Target, the membrane-bound lysozyme inhibitor of c-type lysozyme from Alphaproteobacteria: MRKAGILAIFGALMPLSAAGDVASASARAQQRDFDASMVVRCAQNPGETLVPCEASVARVPPTAAVVVRFPSGFARTLTFSAGDFLRGNATMSGVGRDTDWRLEGGTYHVRVDDQRFEIPEALVTGD
Starting binder, an 88-residue minibinder: QRRRRRLRRQFRQALRQFRRIDRFLERFIQRARRRGRRRTQKYRDARDVQRDLRFSLRRYENDPNPENAELFIEDANGFRQEYDYFTQ

A model of the two together, with the target as the first chain:
């Protein structure tokens, strides 16, 4: 019972397939192969007010890679899977780095270190 | 077997690209220092990118597994979107 139940649960809930889809969505974004673009709100540095930023998305459902370009021209990639925020891109890739997120009122509020982003859920899902 | 060989090849390519990126960023940072441009956004971003890429490689070196290798490959390949920012 213990071994069979554990194996069945892990097999049915294994996130590795979703993680592989994230790598595919990230690869599309790296090639600038985007499905949609819109203006979102973001802040690049601590203490800055949220401002308009360009966001573009590459989706490989249930995953999405959202590239957000700050007004400076610098860009970050945020990855999502099955409704969850997973991580920032290479330059934010310290997975043990300080992140926080919530989905509220149809908007993802994401912080990666000192950078903050408000990403509409519809951009992530394509709805 | 076949997947492992592909991953090893991709990792070696990413490592070569990382070395080029790291040298480029080091030159950028040192040039900015000589020109008194330490307070610019591009200087801060170059420092951040270099630090984060070096961390991604060190994470793999400290715990060499396929997941950490894939993260490093993703991180090194992602620099293409940032390169134009630093060259303008």
């Amino acid at each position: 019972m213990r071994k069979a139940g554990i194996l069945a649960i892990f097999g049915a809930l294994m996130p590795l397939s979703a993680a592989g889809d994230v790598a595919s969505a990230s690869a599309r974004a790296q090639q600038r192969d985007f499905d949609a673009s819109m203006v979102v709100r973001c802040a690049q540095n601590p203490g800055e007010t949220l401002v308009p930023c360009e966001a573009s998305v590459a989706r490989v459902p249930p995953t999405a890679a959202v590239v957000v370009r700050f007004p400076s021209g610098f860009a970050r990639t945020l990855t999502f899977s099955a409704g969850d925020f997973l991580r920032g891109n290479a330059t934010m890739s310290g997975v043990g780095r300080d992140t926080d997120w919530r989905l509220e009122g149809g908007t993802y509020h994401v912080r990666v270190d000192d950078q903050r982003f408000e990403i509409p859920e519809a951009l992530v899902t394509g709805d | 077997q076949r997947r492992r060989r592909r991953l090893r090849r991709q990792f070696r390519q990413a490592l070569r690209q990382f070395r080029r990126i790291d040298r480029f960023l080091e030159r950028f940072i040192q040039r900015a220092r000589r020109r008194g441009r330490r307070r610019t956004q591009k200087y801060r971003d170059a420092r951040d990118v270099q630090r984060d890429l070096r961390f991604s490689l060190r994470r793999y070196e400290n715990d060499p597994n396929p997941e950490n290798a894939e993260l490093f490959i993703e991180d090194a390949n992602g620099f293409r979107q940032e390169y134009d920012y630093f060259t303008q």

The structures and outcomes described here are computed, not measured: they are plausible model predictions that no experiment has checked.

The target's site combined a helix (Ser26, Ala29), strands (Phe74, Arg76, Arg87) and loops (Arg32, Gln44, Asn45, Ala90, Thr91). Its exposed aromatic ring, Phe74, lay near the middle, with positively charged arginines around it. The binder met this surface with its second and third helices. From helix 2, Gln41 hydrogen-bonded to target Asn45 and Asp45 to target Gln44, while Val49 sat against Phe74. From helix 3, Glu74, Glu82 and Asp84 formed salt bridges with target Arg87, Arg76 and Arg32 respectively, and Tyr85 and Phe86 covered Phe74. This starting design was the first current lead.

Variant 1: Q41N + V49L + L71R + E82Y

This variant carried two replacements on helix 2 (Q41N, V49L) and two on helix 3 (L71R, E82Y). Together they were predicted to be deleterious, and the starting design remained the current lead. Gln41 had touched target Gln44 and Asn45, but Asn41 held neither steadily. Leu49 moved from Phe74 to Thr91 and Met92. Tyr82 stayed on Phe74 and hydrogen-bonded to the Ala75 backbone, but the salt bridge from Glu82 to Arg76 was gone. The binder also shifted, and Glu74 lost Ser26. Arg71 now sat near target Arg87, where like charges probably repelled each other; the share of each replacement is unknown.

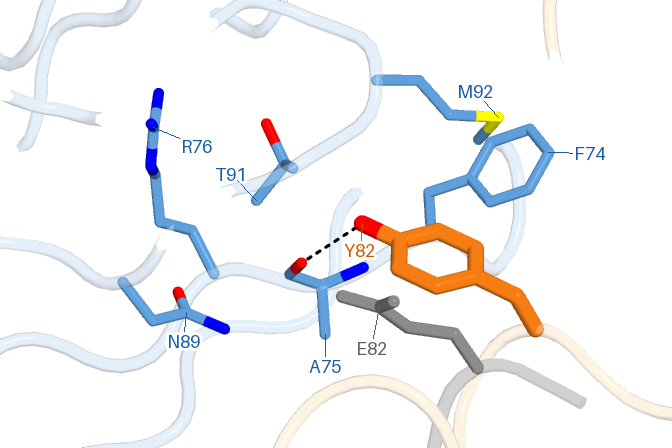
Close-up of E82Y near target Phe74, Ala75 and Arg76, with the old side chain in gray, the new one in orange and the target's residues in blue. Throughout, dashed lines are the polar contacts of just the one model drawn; the discussion ignores those that don't recur across predictions.

Variant 2: F55A

Phe55, on helix 2, was replaced by alanine. The change was predicted to be neutral, and the current lead stayed as it was. The phenylalanine had made only slight contact with target Ser93, so there was little to lose. Ala55 rested against Val95 instead, as did the neighboring binder residue Arg59. The likely reason for the small effect is that the large ring was contributing little at this edge of the site.

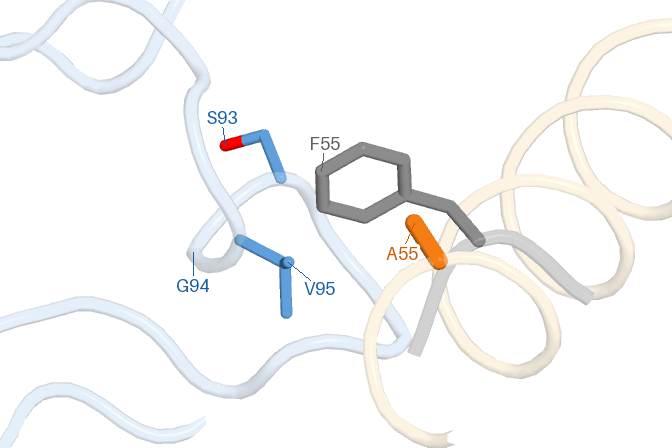
Close-up of F55A beside target Ser93, Gly94 and Val95.

Variant 3: E82N

Here Glu82, on helix 3, became asparagine. The replacement was predicted to be strongly beneficial, and E82N became the current lead. Glu82 had touched Phe74, paired with Arg76 and hydrogen-bonded to Asn89. Asn82 gave up the last two contacts but stayed against Phe74, reached Ala75 and hydrogen-bonded to that residue's backbone. Next to it, the backbone of Gln81 gained a hydrogen bond to target Arg69. Asparagine is shorter than glutamate and still polar, which may have let the helix sit better against the strand; the lost salt bridge was evidently not essential in the model.

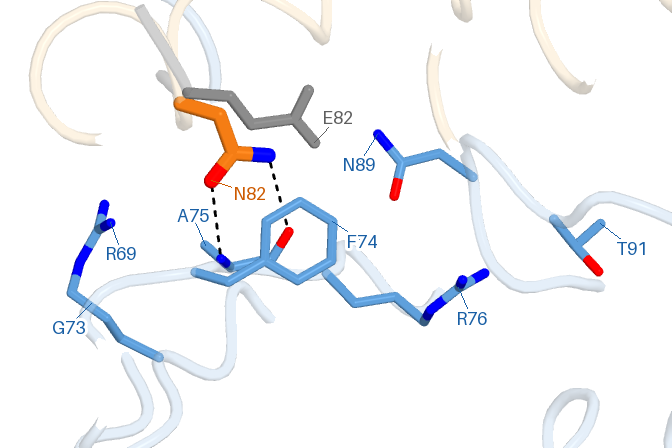
Close-up of E82N near target Phe74, Ala75, Arg76 and Asn89.

Variant 4: D48L

Asp48, on helix 2, was exchanged for leucine. Predicted affinity was essentially unchanged, and the E82N design remained the current lead. Neither the aspartate nor the leucine held a steady contact with the target. That fits a neutral result: trading a charge for a greasy side chain probably matters little where neither one engages the surface.

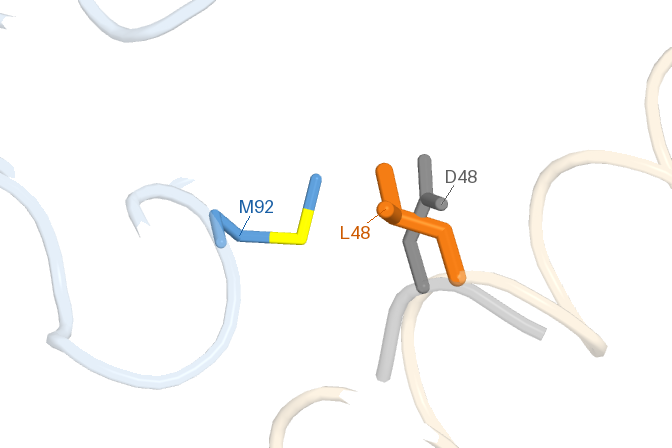
Close-up of D48L, with target Met92 shown nearby.

Variant 5: L71Q + E74F + Q81E + N82Y

Four helix 3 residues were replaced at once. The combination was predicted to be strongly deleterious, so it was not carried forward. Some of its new contacts looked attractive: Gln71 hydrogen-bonded to target Arg87, Glu81 formed salt bridges with Arg32 and Arg69, and Tyr82 lay against Phe74, Thr91 and Met92. However, Phe74 of the binder turned to target Ser26 and Gln30, ending the salt bridge that Glu74 had made with Arg87. The binder shifted, and its Phe86 came away from the target's Phe74. The new charge pairs presumably did not make up for these losses, though no single replacement can be blamed.

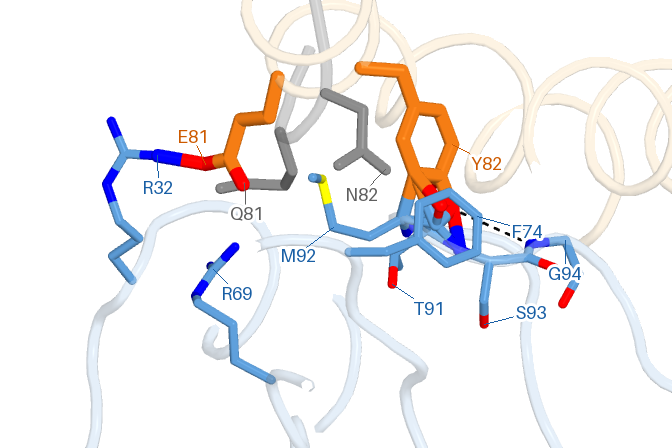
Close-up of N82Y and Q81E near target Arg32, Arg69, Phe74 and Met92, with the old binder laid onto the new pose.

Variant 6: E74F + D84E + Y85F + F86W

These replacements also fell on helix 3, at its contacts with Arg87, Arg32 and Phe74. The set was predicted to be strongly deleterious, and the current lead was kept. In that lead, Glu74 paired with Arg87, Asp84 made slight contact with Arg32, and Tyr85 and Phe86 covered Phe74. The model did not settle on a dependable placement for the variant, so its new contacts cannot be read. Phenylalanine at 74 cannot form the salt bridge to Arg87, which may have contributed, but the four effects were not separated.

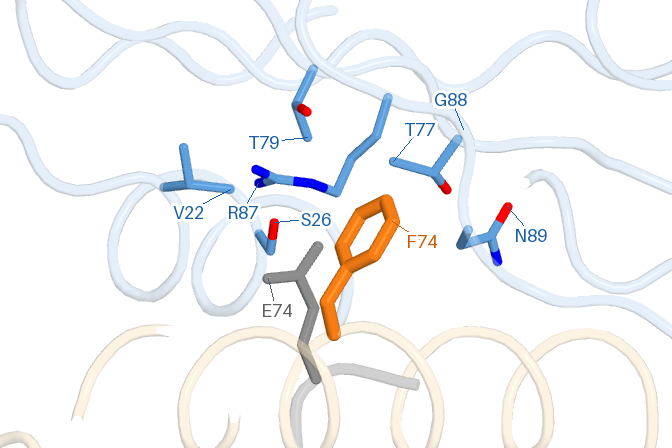
Close-up of E74F near target Ser26 and Arg87.

Variant 7: R44L + R51F + R59K + Y85H

Three helix 2 arginines and one helix 3 tyrosine were replaced. The variant was predicted to be deleterious, and the current lead did not change. Arg44 had only grazed target Asn45, while Arg51 and Arg59 had no steady contact; their replacements had none either. The visible difference was at position 85. Tyr85 had lain across Ser72, Gly73 and Phe74, whereas His85 kept Gly73 and Phe74 and hydrogen-bonded to the Ser72 backbone. The smaller histidine ring may have covered this patch less well, but the other three replacements could also have played a part.

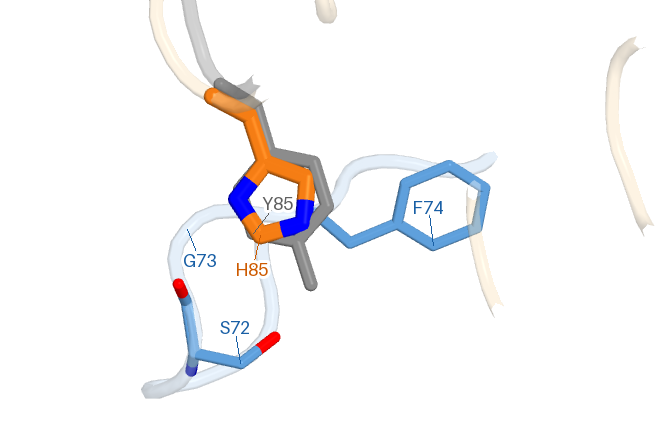
Close-up of Y85H over target Ser72, Gly73 and Phe74.

Variant 8: E70Q

Glu70, near the start of helix 3, became glutamine. This was predicted to be neutral, and the current lead stayed in place. Glu70 had made slight contact with target Ala19, while Gln70 rested against Ala23. Elsewhere, binder Arg80 gained a hydrogen bond to the Gln30 backbone. Removing the charge probably cost little because its alanine neighbor offered no charged partner.

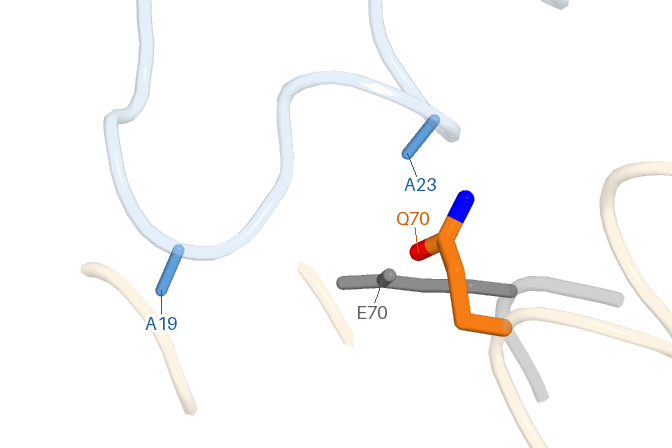
Close-up of E70Q near target Ala19 and Ala23.

Variant 9: Q41L + R51N + F55I + D75Y

Three helix 2 replacements were joined here by D75Y on helix 3. The result was predicted to be strongly deleterious, leaving the current lead in place. Gln41 had hydrogen-bonded to target Asn45, a bond that the nonpolar Leu41 could not make, which is one likely source of loss. Ile55 no longer reached Val95, Asn51 made no steady contact, and Tyr75 exchanged slight contact with Asn89 and Ala90 for Met92. The binder shifted, and Gln81 traded its hydrogen bond to the Ala29 backbone for one to Thr77. The contacts do not show which replacement mattered most.

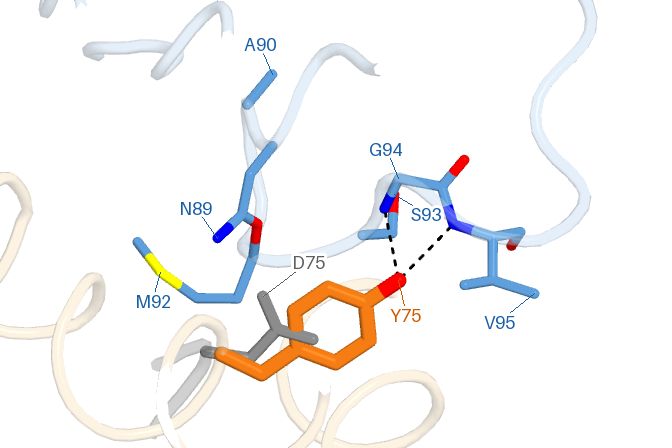
Close-up of D75Y near target Asn89, Ala90 and Met92.

Variant 10: Q41W + D45V + V49F + N82I

This variant replaced three helix 2 contact residues, plus Asn82 on helix 3. It was predicted to be strongly deleterious and was set aside. The lead had used Gln41 and Asp45 for hydrogen bonds to Asn45 and Gln44, Val49 against Phe74, and Asn82 against Phe74 and Ala75. The model gave no reliable placement for the variant, so the fate of these contacts is unclear. Isoleucine's side chain cannot hydrogen-bond to the Ala75 backbone as asparagine's did, a plausible part of the loss, although the other replacements were just as disruptive on paper.

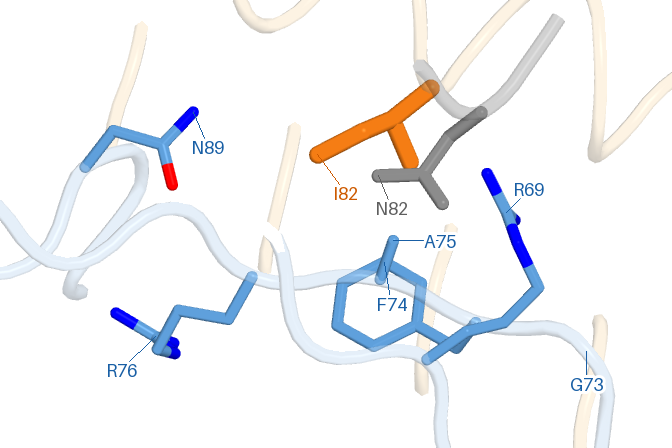
Close-up of N82I near target Phe74, Ala75 and Arg76, with the variant laid onto the earlier design's pose.

Variant 11: D52S

Asp52, on helix 2, was changed to serine. Predicted affinity increased, and the design carrying both E82N and D52S became the current lead. Asp52 had touched Ala90 and Met92 but also sat close to the target's Asp113, another negative charge. Ser52 rested against Ala90 and Thr91 and hydrogen-bonded to the Ala90 backbone. Relief of the repulsion between the two aspartates is the likeliest explanation.

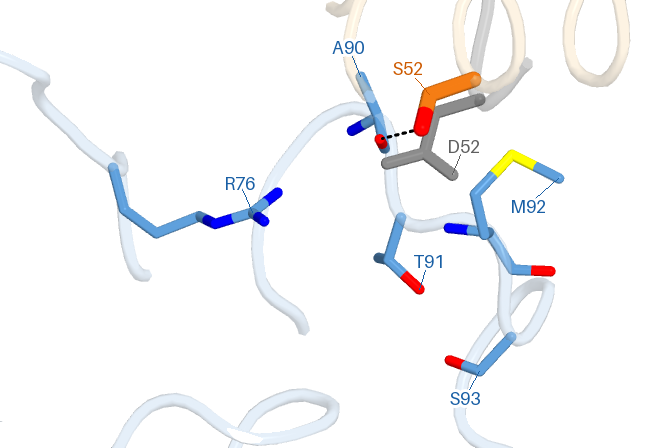
Close-up of D52S near target Ala90, Thr91 and Met92.

Variant 12: F55Y

Position 55 on helix 2 was revisited, with tyrosine in place of phenylalanine. The replacement was predicted to be neutral, and the current lead was retained. Phe55 had rested against Gly94, and Tyr55 rested against Val95. Both side chains are aromatic and similar in size, so a small difference is unsurprising.

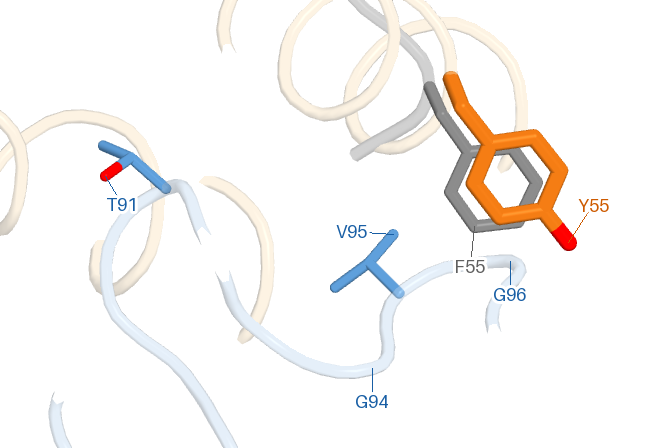
Close-up of F55Y near target Gly94 and Val95.

Variant 13: E70K

This time Glu70 was replaced by lysine, reversing its charge. No meaningful change in affinity was predicted, and the current lead stood. Neither side chain held a steady target contact, which probably explains why even a charge reversal was tolerated. Binder Arg59 lost its contact with Val95, with no clear penalty.

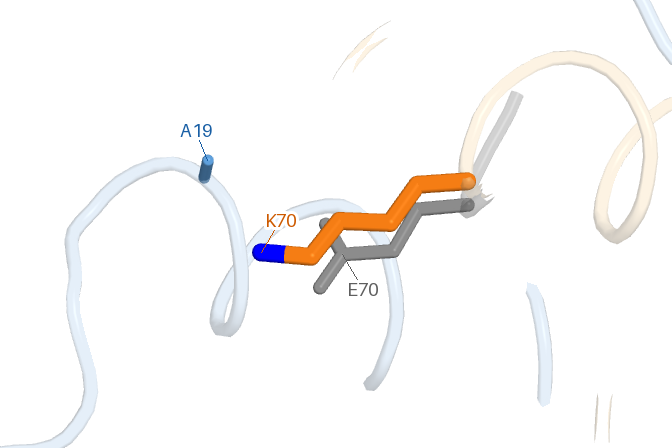
Close-up of E70K, with target Ala19 shown nearby.

Variant 14: D45E + L71V + Q81Y + F86T

One helix 2 and three helix 3 contact residues were replaced together. The variant was predicted to be strongly deleterious, and the current lead was unchanged. Asp45 had bonded to Gln44, Leu71 had sat against Arg87, Gln81 had reached Ala29, Gln30, Val67 and Arg69, and Phe86 had covered Phe74. No trustworthy placement emerged for the replacements. Threonine has no aromatic ring to set against Phe74, a possible contributor, but the combination leaves the cause open.

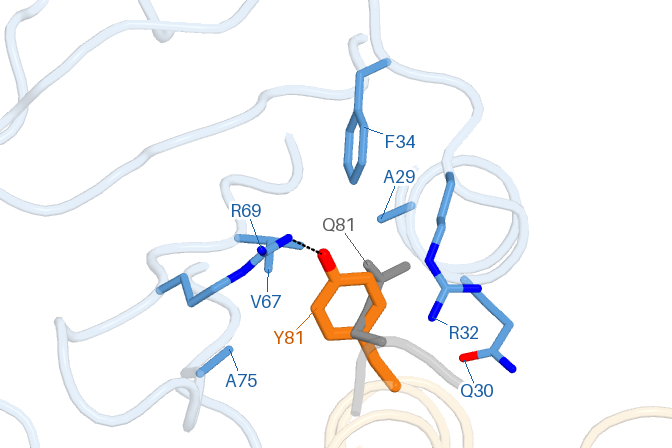
Close-up of Q81Y near target Ala29, Gln30, Val67 and Arg69.

Variant 15: N82Y

Asn82, on helix 3, was replaced by tyrosine alone. This single change was predicted to be strongly deleterious, and the current lead was kept. Tyr82 preserved the asparagine's own contacts: Phe74, Ala75 and the hydrogen bond to the Ala75 backbone. The losses appeared next door, where Gln81 gave up Ala29, Val67 and Arg69. The much larger tyrosine probably disturbed how this stretch of helix sat on the target.

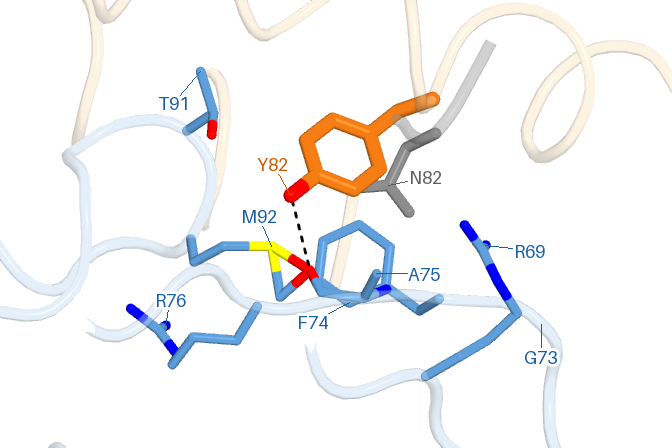
Close-up of N82Y near target Arg69, Phe74 and Ala75.

Variant 16: R37L + D48L + R80T + Q81L

This variant combined a loop replacement (R37L), one on helix 2 (D48L) and two on helix 3 (R80T, Q81L). It was predicted to be beneficial and became the current lead. Leu37 made no steady contact, as Arg37 had not. Leu48 now lay against Phe74 and Met92. Thr80 rested against Gln30, and its backbone hydrogen-bonded to Arg32. Leu81 lost the side-chain hydrogen bonds of Gln81 but covered Gln30, Arg32 and Val67, while its backbone kept the bond to Arg69. Added nonpolar contact from the leucines may explain the gain, which cannot be divided among the four replacements.

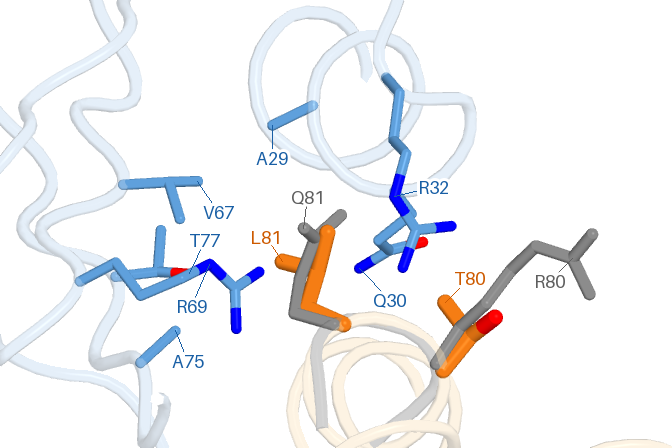
Close-up of Q81L and R80T near target Gln30, Arg32, Val67 and Arg69.

The best design overall was therefore this last one, carrying R37L, D48L, D52S, R80T, Q81L and E82N. Its predicted affinity was far above that of the starting binder.

Final binder: QRRRRRLRRQFRQALRQFRRIDRFLERFIQRARRRGLRRTQKYRDARLVQRSLRFSLRRYENDPNPENAELFIEDANGFTLNYDYFTQ

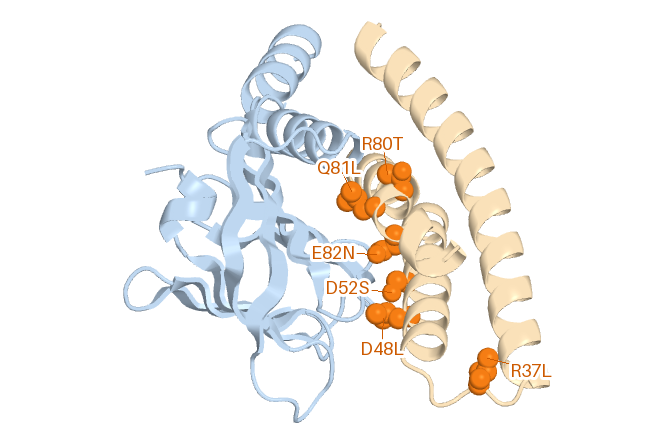
The whole final complex, with the target in pale blue, the binder in pale orange and the side chains that differ from the start as orange spheres.

What this target wants from a binder

The predictions favored a binder whose third helix fits closely along Phe74 and Ala75. Position 82 gave the clearest lesson: a compact, polar asparagine was preferred to glutamate and to tyrosine, each in a direct comparison, and isoleucine appeared only in a failed combination. Beside it, leucine at 81 suited the patch around Gln30 and Val67, though its benefit was never isolated. Tyr85 and Phe86 are best kept as aromatic cover for Phe74, and Glu74 as the partner of Arg87; every variant that altered them fared worse, but always in company with other replacements.

On helix 2, the predictions favored a small, uncharged serine at 52, away from the negative charge of Asp113. Gln41 and Asp45, which bond to Asn45 and Gln44, and Val49, which touches Phe74, also appear worth keeping, with the same caution about combined changes. Leucine at 48 was neutral alone and part of a beneficial set later. Positions 55 and 70 tolerated the single replacements tried, so they offer room for change but little expected gain.

What to avoid is bulk at 82, negative charge near Asp113, and probably positive charge at 71, close to Arg87. Replacing several contact residues at once was also risky: most such variants were predicted to bind less well, and their causes could not be untangled.